# An antibody Fv against S23 ribosomal protein

Target, S23 ribosomal protein: MIAWQKARELAKAVYLVATKGELSRDFGFRDQIRRSAVSVMANLAEGFERGRRTEFHQFISIAKSSCAELRSHLYLALDIGYLDQETFTRLHAMTEELSRILGGLRASVEKQKG

Starting Fv: VH: QVQLVQSGAEVKKPGASVKVSCKASGYTFTSHPINWVRQAPRQGLEWMGMITTAAGITRYAQKFKDRVTMTRDTSTSTVYMELSSLRSEDTAVYYCARIERIKGLDMIMDYWGQGTLVTVSS VL: DIVMTQTPLSLSVTPGQPASISCRSSESLQISEGKNNLYWYLHKPGQPPQLLIYLASNRYSGVPDRFSGSGSGTDFTLKISRVEAEDVGVYYCMQRLLGTYTFGGGTKVEIK

The site centres on a target helix running through Ser72, Tyr75, Leu76, Leu78, Asp79 and Ile80, and on the loop that follows, Gly81 to Asp84. Target Glu22, Arg25 and Asp26 form a charged patch alongside. In the starting design, the heavy chain covers the helix and loop and reaches Asp26, while the light chain meets Glu22 and Arg25.

All structures and binding changes here are computed predictions, not laboratory measurements. Residues are numbered sequentially along each chain. Each mutant is made from and compared with the template, the best design so far.

## The helix and the charged patch

Heavy-chain Pro33→Leu replaces a CDR-H1 proline that rests against target Asp79. Predicted affinity is lower, and the starting design remains the template. The mutant cannot be placed reliably on the target, so its contacts are unknown. A compact, rigid ring may fit here better than a longer side chain.

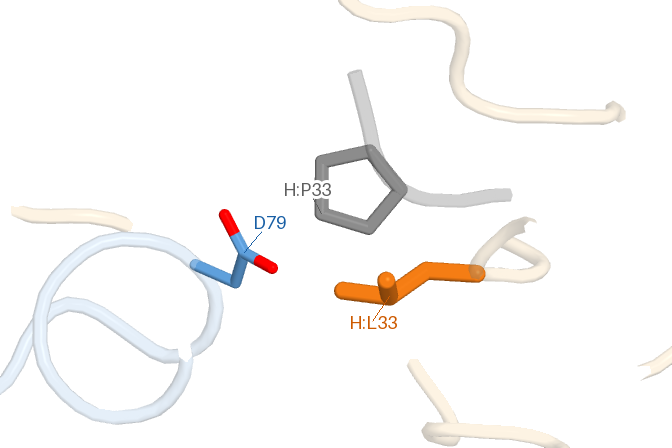
Heavy-chain Pro33→Leu beside target Asp79, with the old side chain in gray, the new one in orange and target residues in blue. Each close-up shows one of several predicted models, with close polar atoms joined by dashes; the text follows the consensus of the predictions, so the two can differ.

Light-chain Leu97→Lys and Leu98→Tyr change CDR-L3 together. Both leucines touch target Glu22, and Leu98 also hydrogen-bonds to it through the backbone and lies against target Arg25. This mutant is predicted to bind much more weakly and is dropped. No dependable binding geometry emerges. The added charge, the added bulk or both could be responsible.

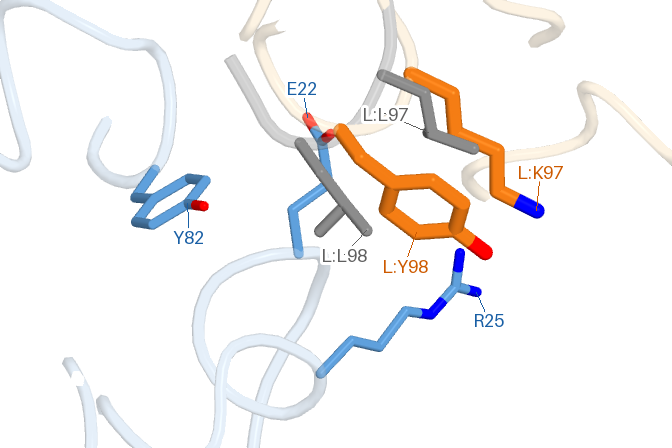
Light-chain Leu97→Lys and Leu98→Tyr, overlaid on the template's pose, with target Glu22, Arg25 and Tyr82.

## The target loop and its surroundings

Heavy-chain Leu105→Thr alters a CDR-H3 residue lying on target Leu83 and Asp84. Predicted affinity is higher, and the mutant becomes the template. Thr105 keeps both contacts and adds target Gly81, while light-chain Arg96 gains a salt bridge to target Glu22. A smaller, more polar side chain probably settles more easily against the loop's backbone and aspartate.

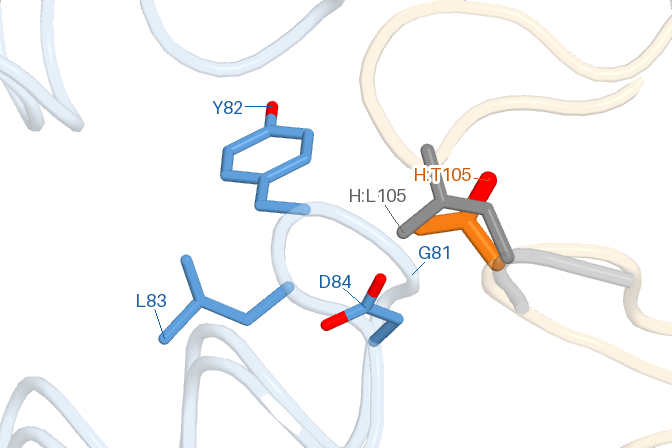
Heavy-chain Leu105→Thr with target Gly81, Tyr82, Leu83 and Asp84.

Heavy-chain Arg59→Lys is paired with light-chain Leu98→Ile. In the template, Arg59 forms a salt bridge with target Asp26 and a hydrogen bond with Tyr82. Leu98 contacts target Arg25 and Asp26, and its backbone bonds to Glu22. The pair is predicted to be harmful and is not kept. Lys59 retains the salt bridge but loses the bond to Tyr82, and Ile98 keeps its packing while its backbone bond moves to Tyr82. Lysine may be a poor substitute for arginine's broad hydrogen-bonding group, though the mutations cannot be separated.

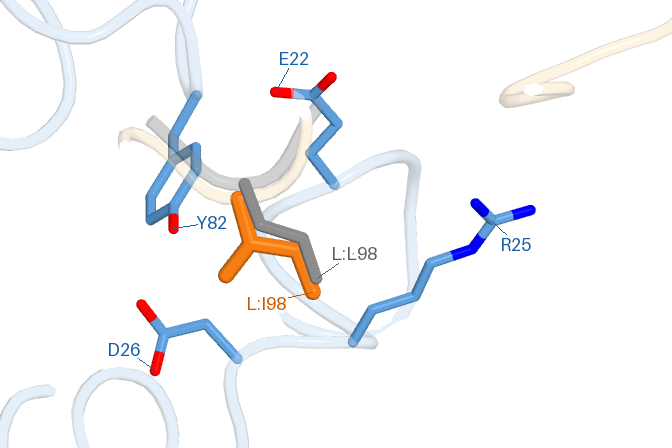
Light-chain Leu98→Ile with target Glu22, Arg25, Asp26 and Tyr82.

Heavy-chain Gly104→Lys adds a side chain where glycine only grazes target Asp84. Predicted affinity is about the same, so the template keeps glycine. The lysine lies against Asp84 without forming a salt bridge, which may be why the opposite charges bring no clear benefit.

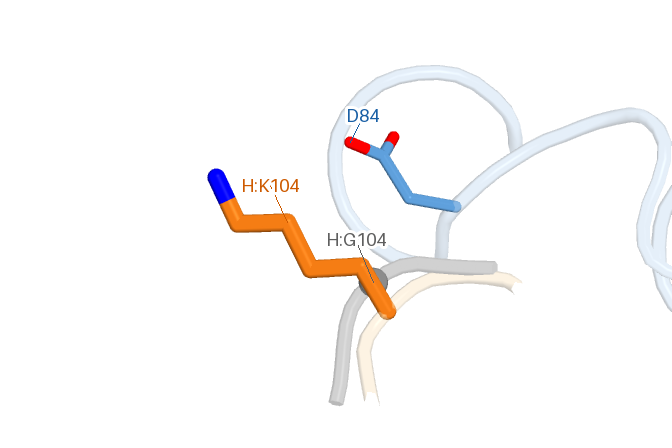
Heavy-chain Gly104→Lys beside target Asp84.

## CDR-H2, CDR-H3 and CDR-L3

Heavy-chain Ile57→Trp comes with light-chain Leu98→Asn. Ile57 sits on target Leu76, and Leu98 meets target Glu22, Arg25 and Asp26. The combination is predicted to be harmless but no real improvement, and the template stands. Trp57 still covers Leu76, whereas Asn98 keeps only Arg25. Heavy-chain Arg101 also stops packing against target Leu78, as does light-chain Ile31 against target Glu22. Either these contacts are dispensable or the larger tryptophan offsets their loss.

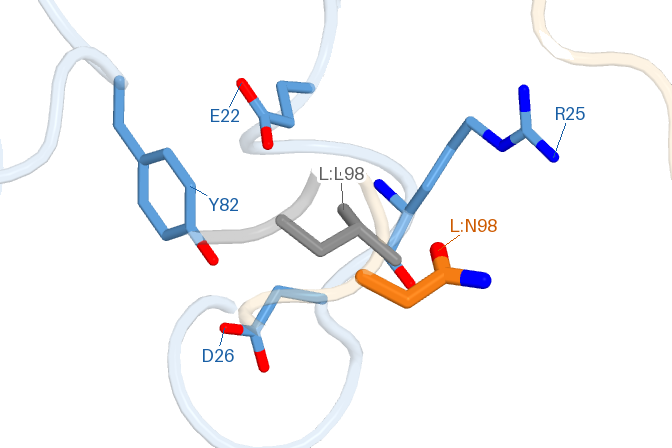
Light-chain Leu98→Asn with target Glu22, Arg25, Asp26 and Tyr82.

Heavy-chain Arg101→Asp reverses the charge of a CDR-H3 residue that lies against target Leu78 and hydrogen-bonds to the backbone of Leu78 and Leu83. Predicted affinity is far lower, and arginine stays. The modelled complex is too uncertain to yield contacts. Arginine can donate hydrogen bonds to backbone carbonyls near the helix end, while aspartate cannot and may also be repelled by target Asp79 and Asp84.

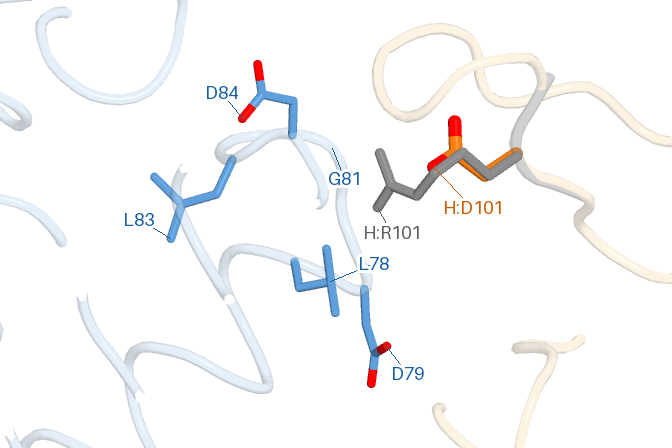
Heavy-chain Arg101→Asp, overlaid on the template's pose, with target Leu78, Asp79, Gly81, Leu83 and Asp84.

Heavy-chain Ala55→Ile and Met107→Leu are made together. Ala55 has no consistent target contact, and Met107 touches target Gly81. The mutant is predicted to bind much more tightly, and both mutations join Thr105 in the template. Ile55 reaches target Ser72 and Tyr75, and neighbouring heavy-chain Ala54 now meets Tyr75 too. Leu107 holds Gly81 and adds target Ile80. Burying more of the helix under nonpolar side chains is the likely benefit, although each mutation's share is unknown.

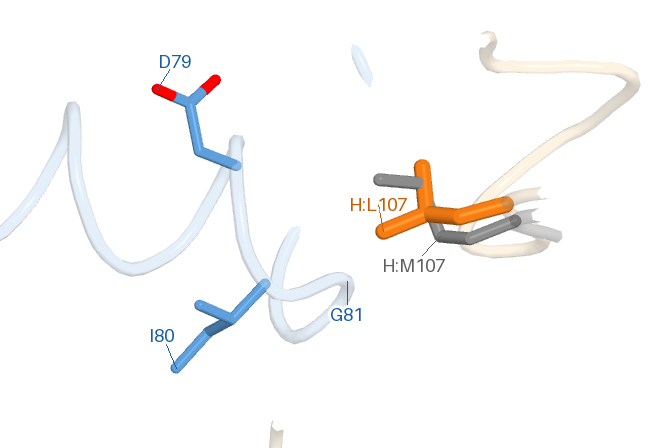
Heavy-chain Met107→Leu with target Asp79, Ile80 and Gly81.

Heavy-chain Arg101→Ala trims the arginine, which still bonds to the backbone of target Leu78 and Leu83 in the new template. The mutation is predicted to be very harmful and is discarded. No reliable bound arrangement is found. Since alanine adds neither charge nor bulk, losing the arginine's interactions seems sufficient to do the damage.

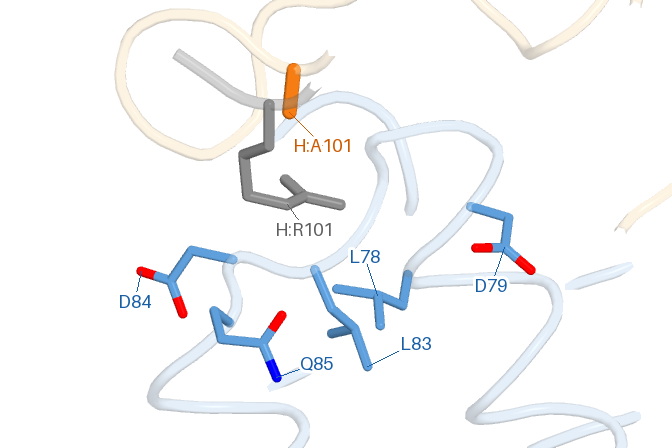
Heavy-chain Arg101→Ala with target Leu78, Asp79, Leu83, Asp84 and Gln85.

Heavy-chain Arg101→Phe puts a large hydrophobic ring where arginine runs along target Leu78. Predicted affinity is much lower, leaving the template unchanged. The ring's placement is uncertain, but bulk alone apparently cannot replace the hydrogen bonds and positive charge.

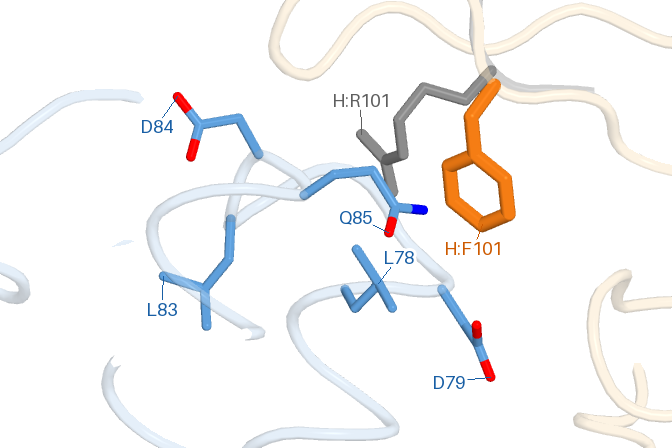
Heavy-chain Arg101→Phe with target Leu78, Asp79, Leu83, Asp84 and Gln85.

Heavy-chain Met50→Tyr is combined with light-chain Leu98→Asn. Met50 rests on target Ile80, and Leu98 on the charged patch. This mutant is predicted to bind far more weakly and is set aside. Tyr50 still touches Ile80, while Asn98 keeps the backbone bond to target Glu22 but loses Arg25 and Asp26. Because Asn98 is tolerated alongside heavy-chain Trp57, suspicion falls on the rigid tyrosine ring, though that comparison involves a different template.

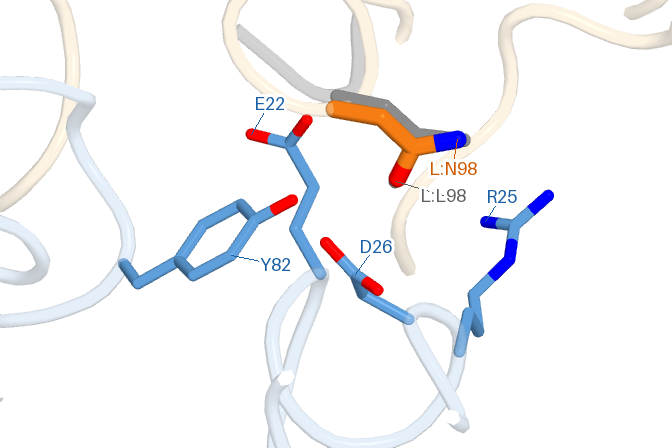
Light-chain Leu98→Asn near target Glu22, Arg25, Asp26 and Tyr82.

Heavy-chain Arg101→Tyr offers a ring with a hydroxyl in place of the group that bonds to target Leu78 and Leu83. Predicted affinity is far lower, so Arg101 is retained. The mutant has no trustworthy docked position. A hydroxyl presumably cannot reproduce arginine's charge or its bridging of separate backbone sites.

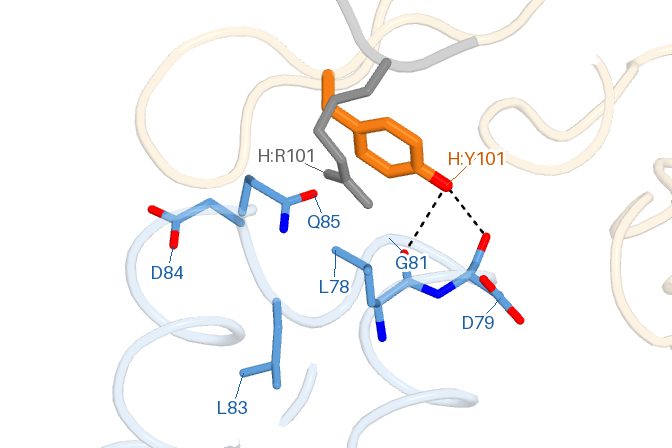
Heavy-chain Arg101→Tyr with target Leu78, Asp79, Gly81, Leu83, Asp84 and Gln85.

## The helix face under CDR-H1 and CDR-H2

Heavy-chain Ile57→Met exchanges the branched residue on target Leu76 for a longer, flexible one. The mutation is predicted to be helpful and enters the template. Met57 spans target Leu76 and Ser72, and heavy-chain Thr52 gains contact with Leu76. The extra reach probably lets CDR-H2 cover the helix more closely.

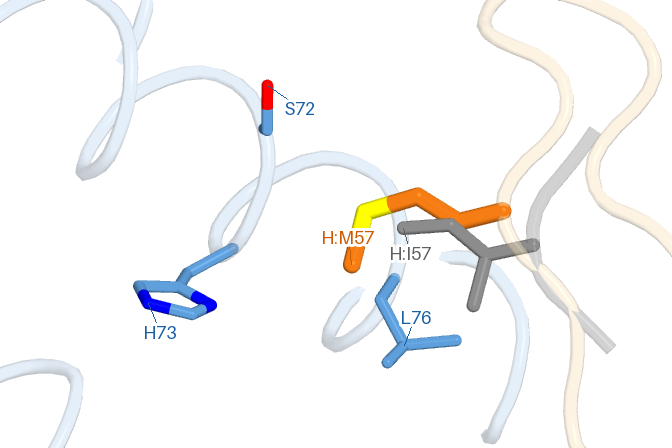
Heavy-chain Ile57→Met with target Ser72, His73 and Leu76.

Heavy-chain Met57→Asp and Arg59→Lys alter, respectively, the packing on target Ser72 and Leu76 and the salt bridge to target Asp26. Predicted affinity is lower, and neither is carried forward. Asp57 hydrogen-bonds to Ser72 but leaves Leu76, and Lys59 loses the salt bridge and merely brushes target Ile80. Light-chain Asn37 also loses a hydrogen bond to target Glu22. The new polar bond seems not to repay these losses.

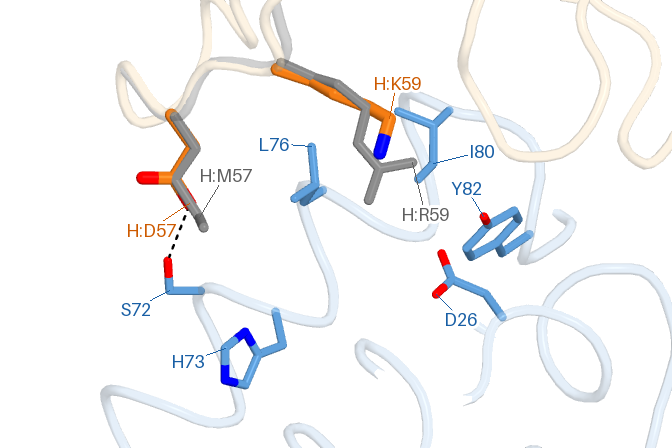
Heavy-chain Met57→Asp and Arg59→Lys with target Asp26, Ser72, His73, Leu76, Ile80 and Tyr82.

Heavy-chain Pro33→Ser and Met57→Asp put polar groups where proline meets target Asp79 and methionine meets target Ser72 and Leu76. The mutant is predicted to bind much more weakly, and the template holds. Ser33 keeps contact with Asp79 and hydrogen-bonds to it, while Asp57 again trades its packing for a bond to Ser72. At target Glu22, light-chain Leu97 gains contact and light-chain Asn37 loses its bond. The new hydrogen bonds probably cannot offset lost nonpolar contact and proline's rigidity.

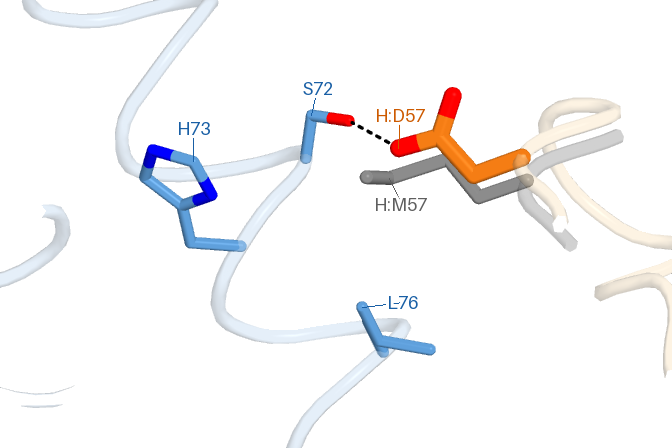
Heavy-chain Met57→Asp with target Ser72, His73 and Leu76.

## The whole interface

The best design carries heavy-chain Ala55→Ile, Ile57→Met, Leu105→Thr and Met107→Leu, and its predicted affinity is much higher than that of the start.

Final Fv: VH: QVQLVQSGAEVKKPGASVKVSCKASGYTFTSHPINWVRQAPRQGLEWMGMITTAIGMTRYAQKFKDRVTMTRDTSTSTVYMELSSLRSEDTAVYYCARIERIKGTDLIMDYWGQGTLVTVSS VL: DIVMTQTPLSLSVTPGQPASISCRSSESLQISEGKNNLYWYLHKPGQPPQLLIYLASNRYSGVPDRFSGSGSGTDFTLKISRVEAEDVGVYYCMQRLLGTYTFGGGTKVEIK

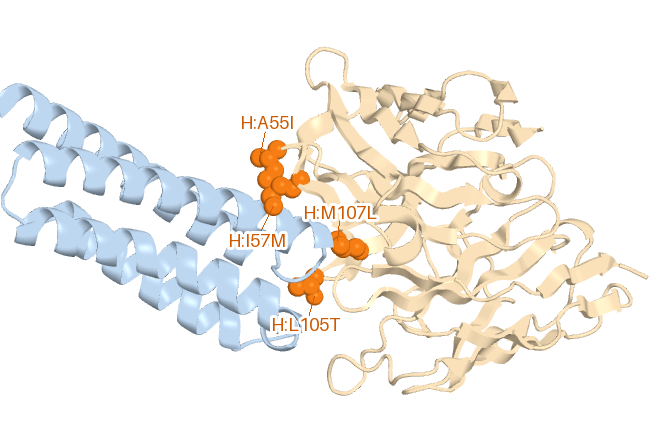
The final complex, with the target in pale blue, the binder in pale orange and side chains that differ from the start as orange spheres.

The predictions most clearly favor arginine at heavy-chain 101, bonded to the backbone of target Leu78 and Leu83. Along the helix they favor nonpolar heavy-chain residues: Pro33 on Asp79, Met57 across Ser72 and Leu76, and, tested only as a pair, Ile55 on Tyr75 and Leu107 on Ile80. Against the target loop, the smaller, polar threonine is preferred to leucine at heavy-chain 105. Double mutants give less direct support for keeping heavy-chain Met50 on Ile80, heavy-chain Arg59 paired with Asp26, and the light-chain leucines at 97 and 98 by the charged patch.

The predictions argue against acidic, small or aromatic replacements for heavy-chain Arg101, probably against tyrosine at heavy-chain 50, and against giving up nonpolar packing on the helix for isolated hydrogen bonds.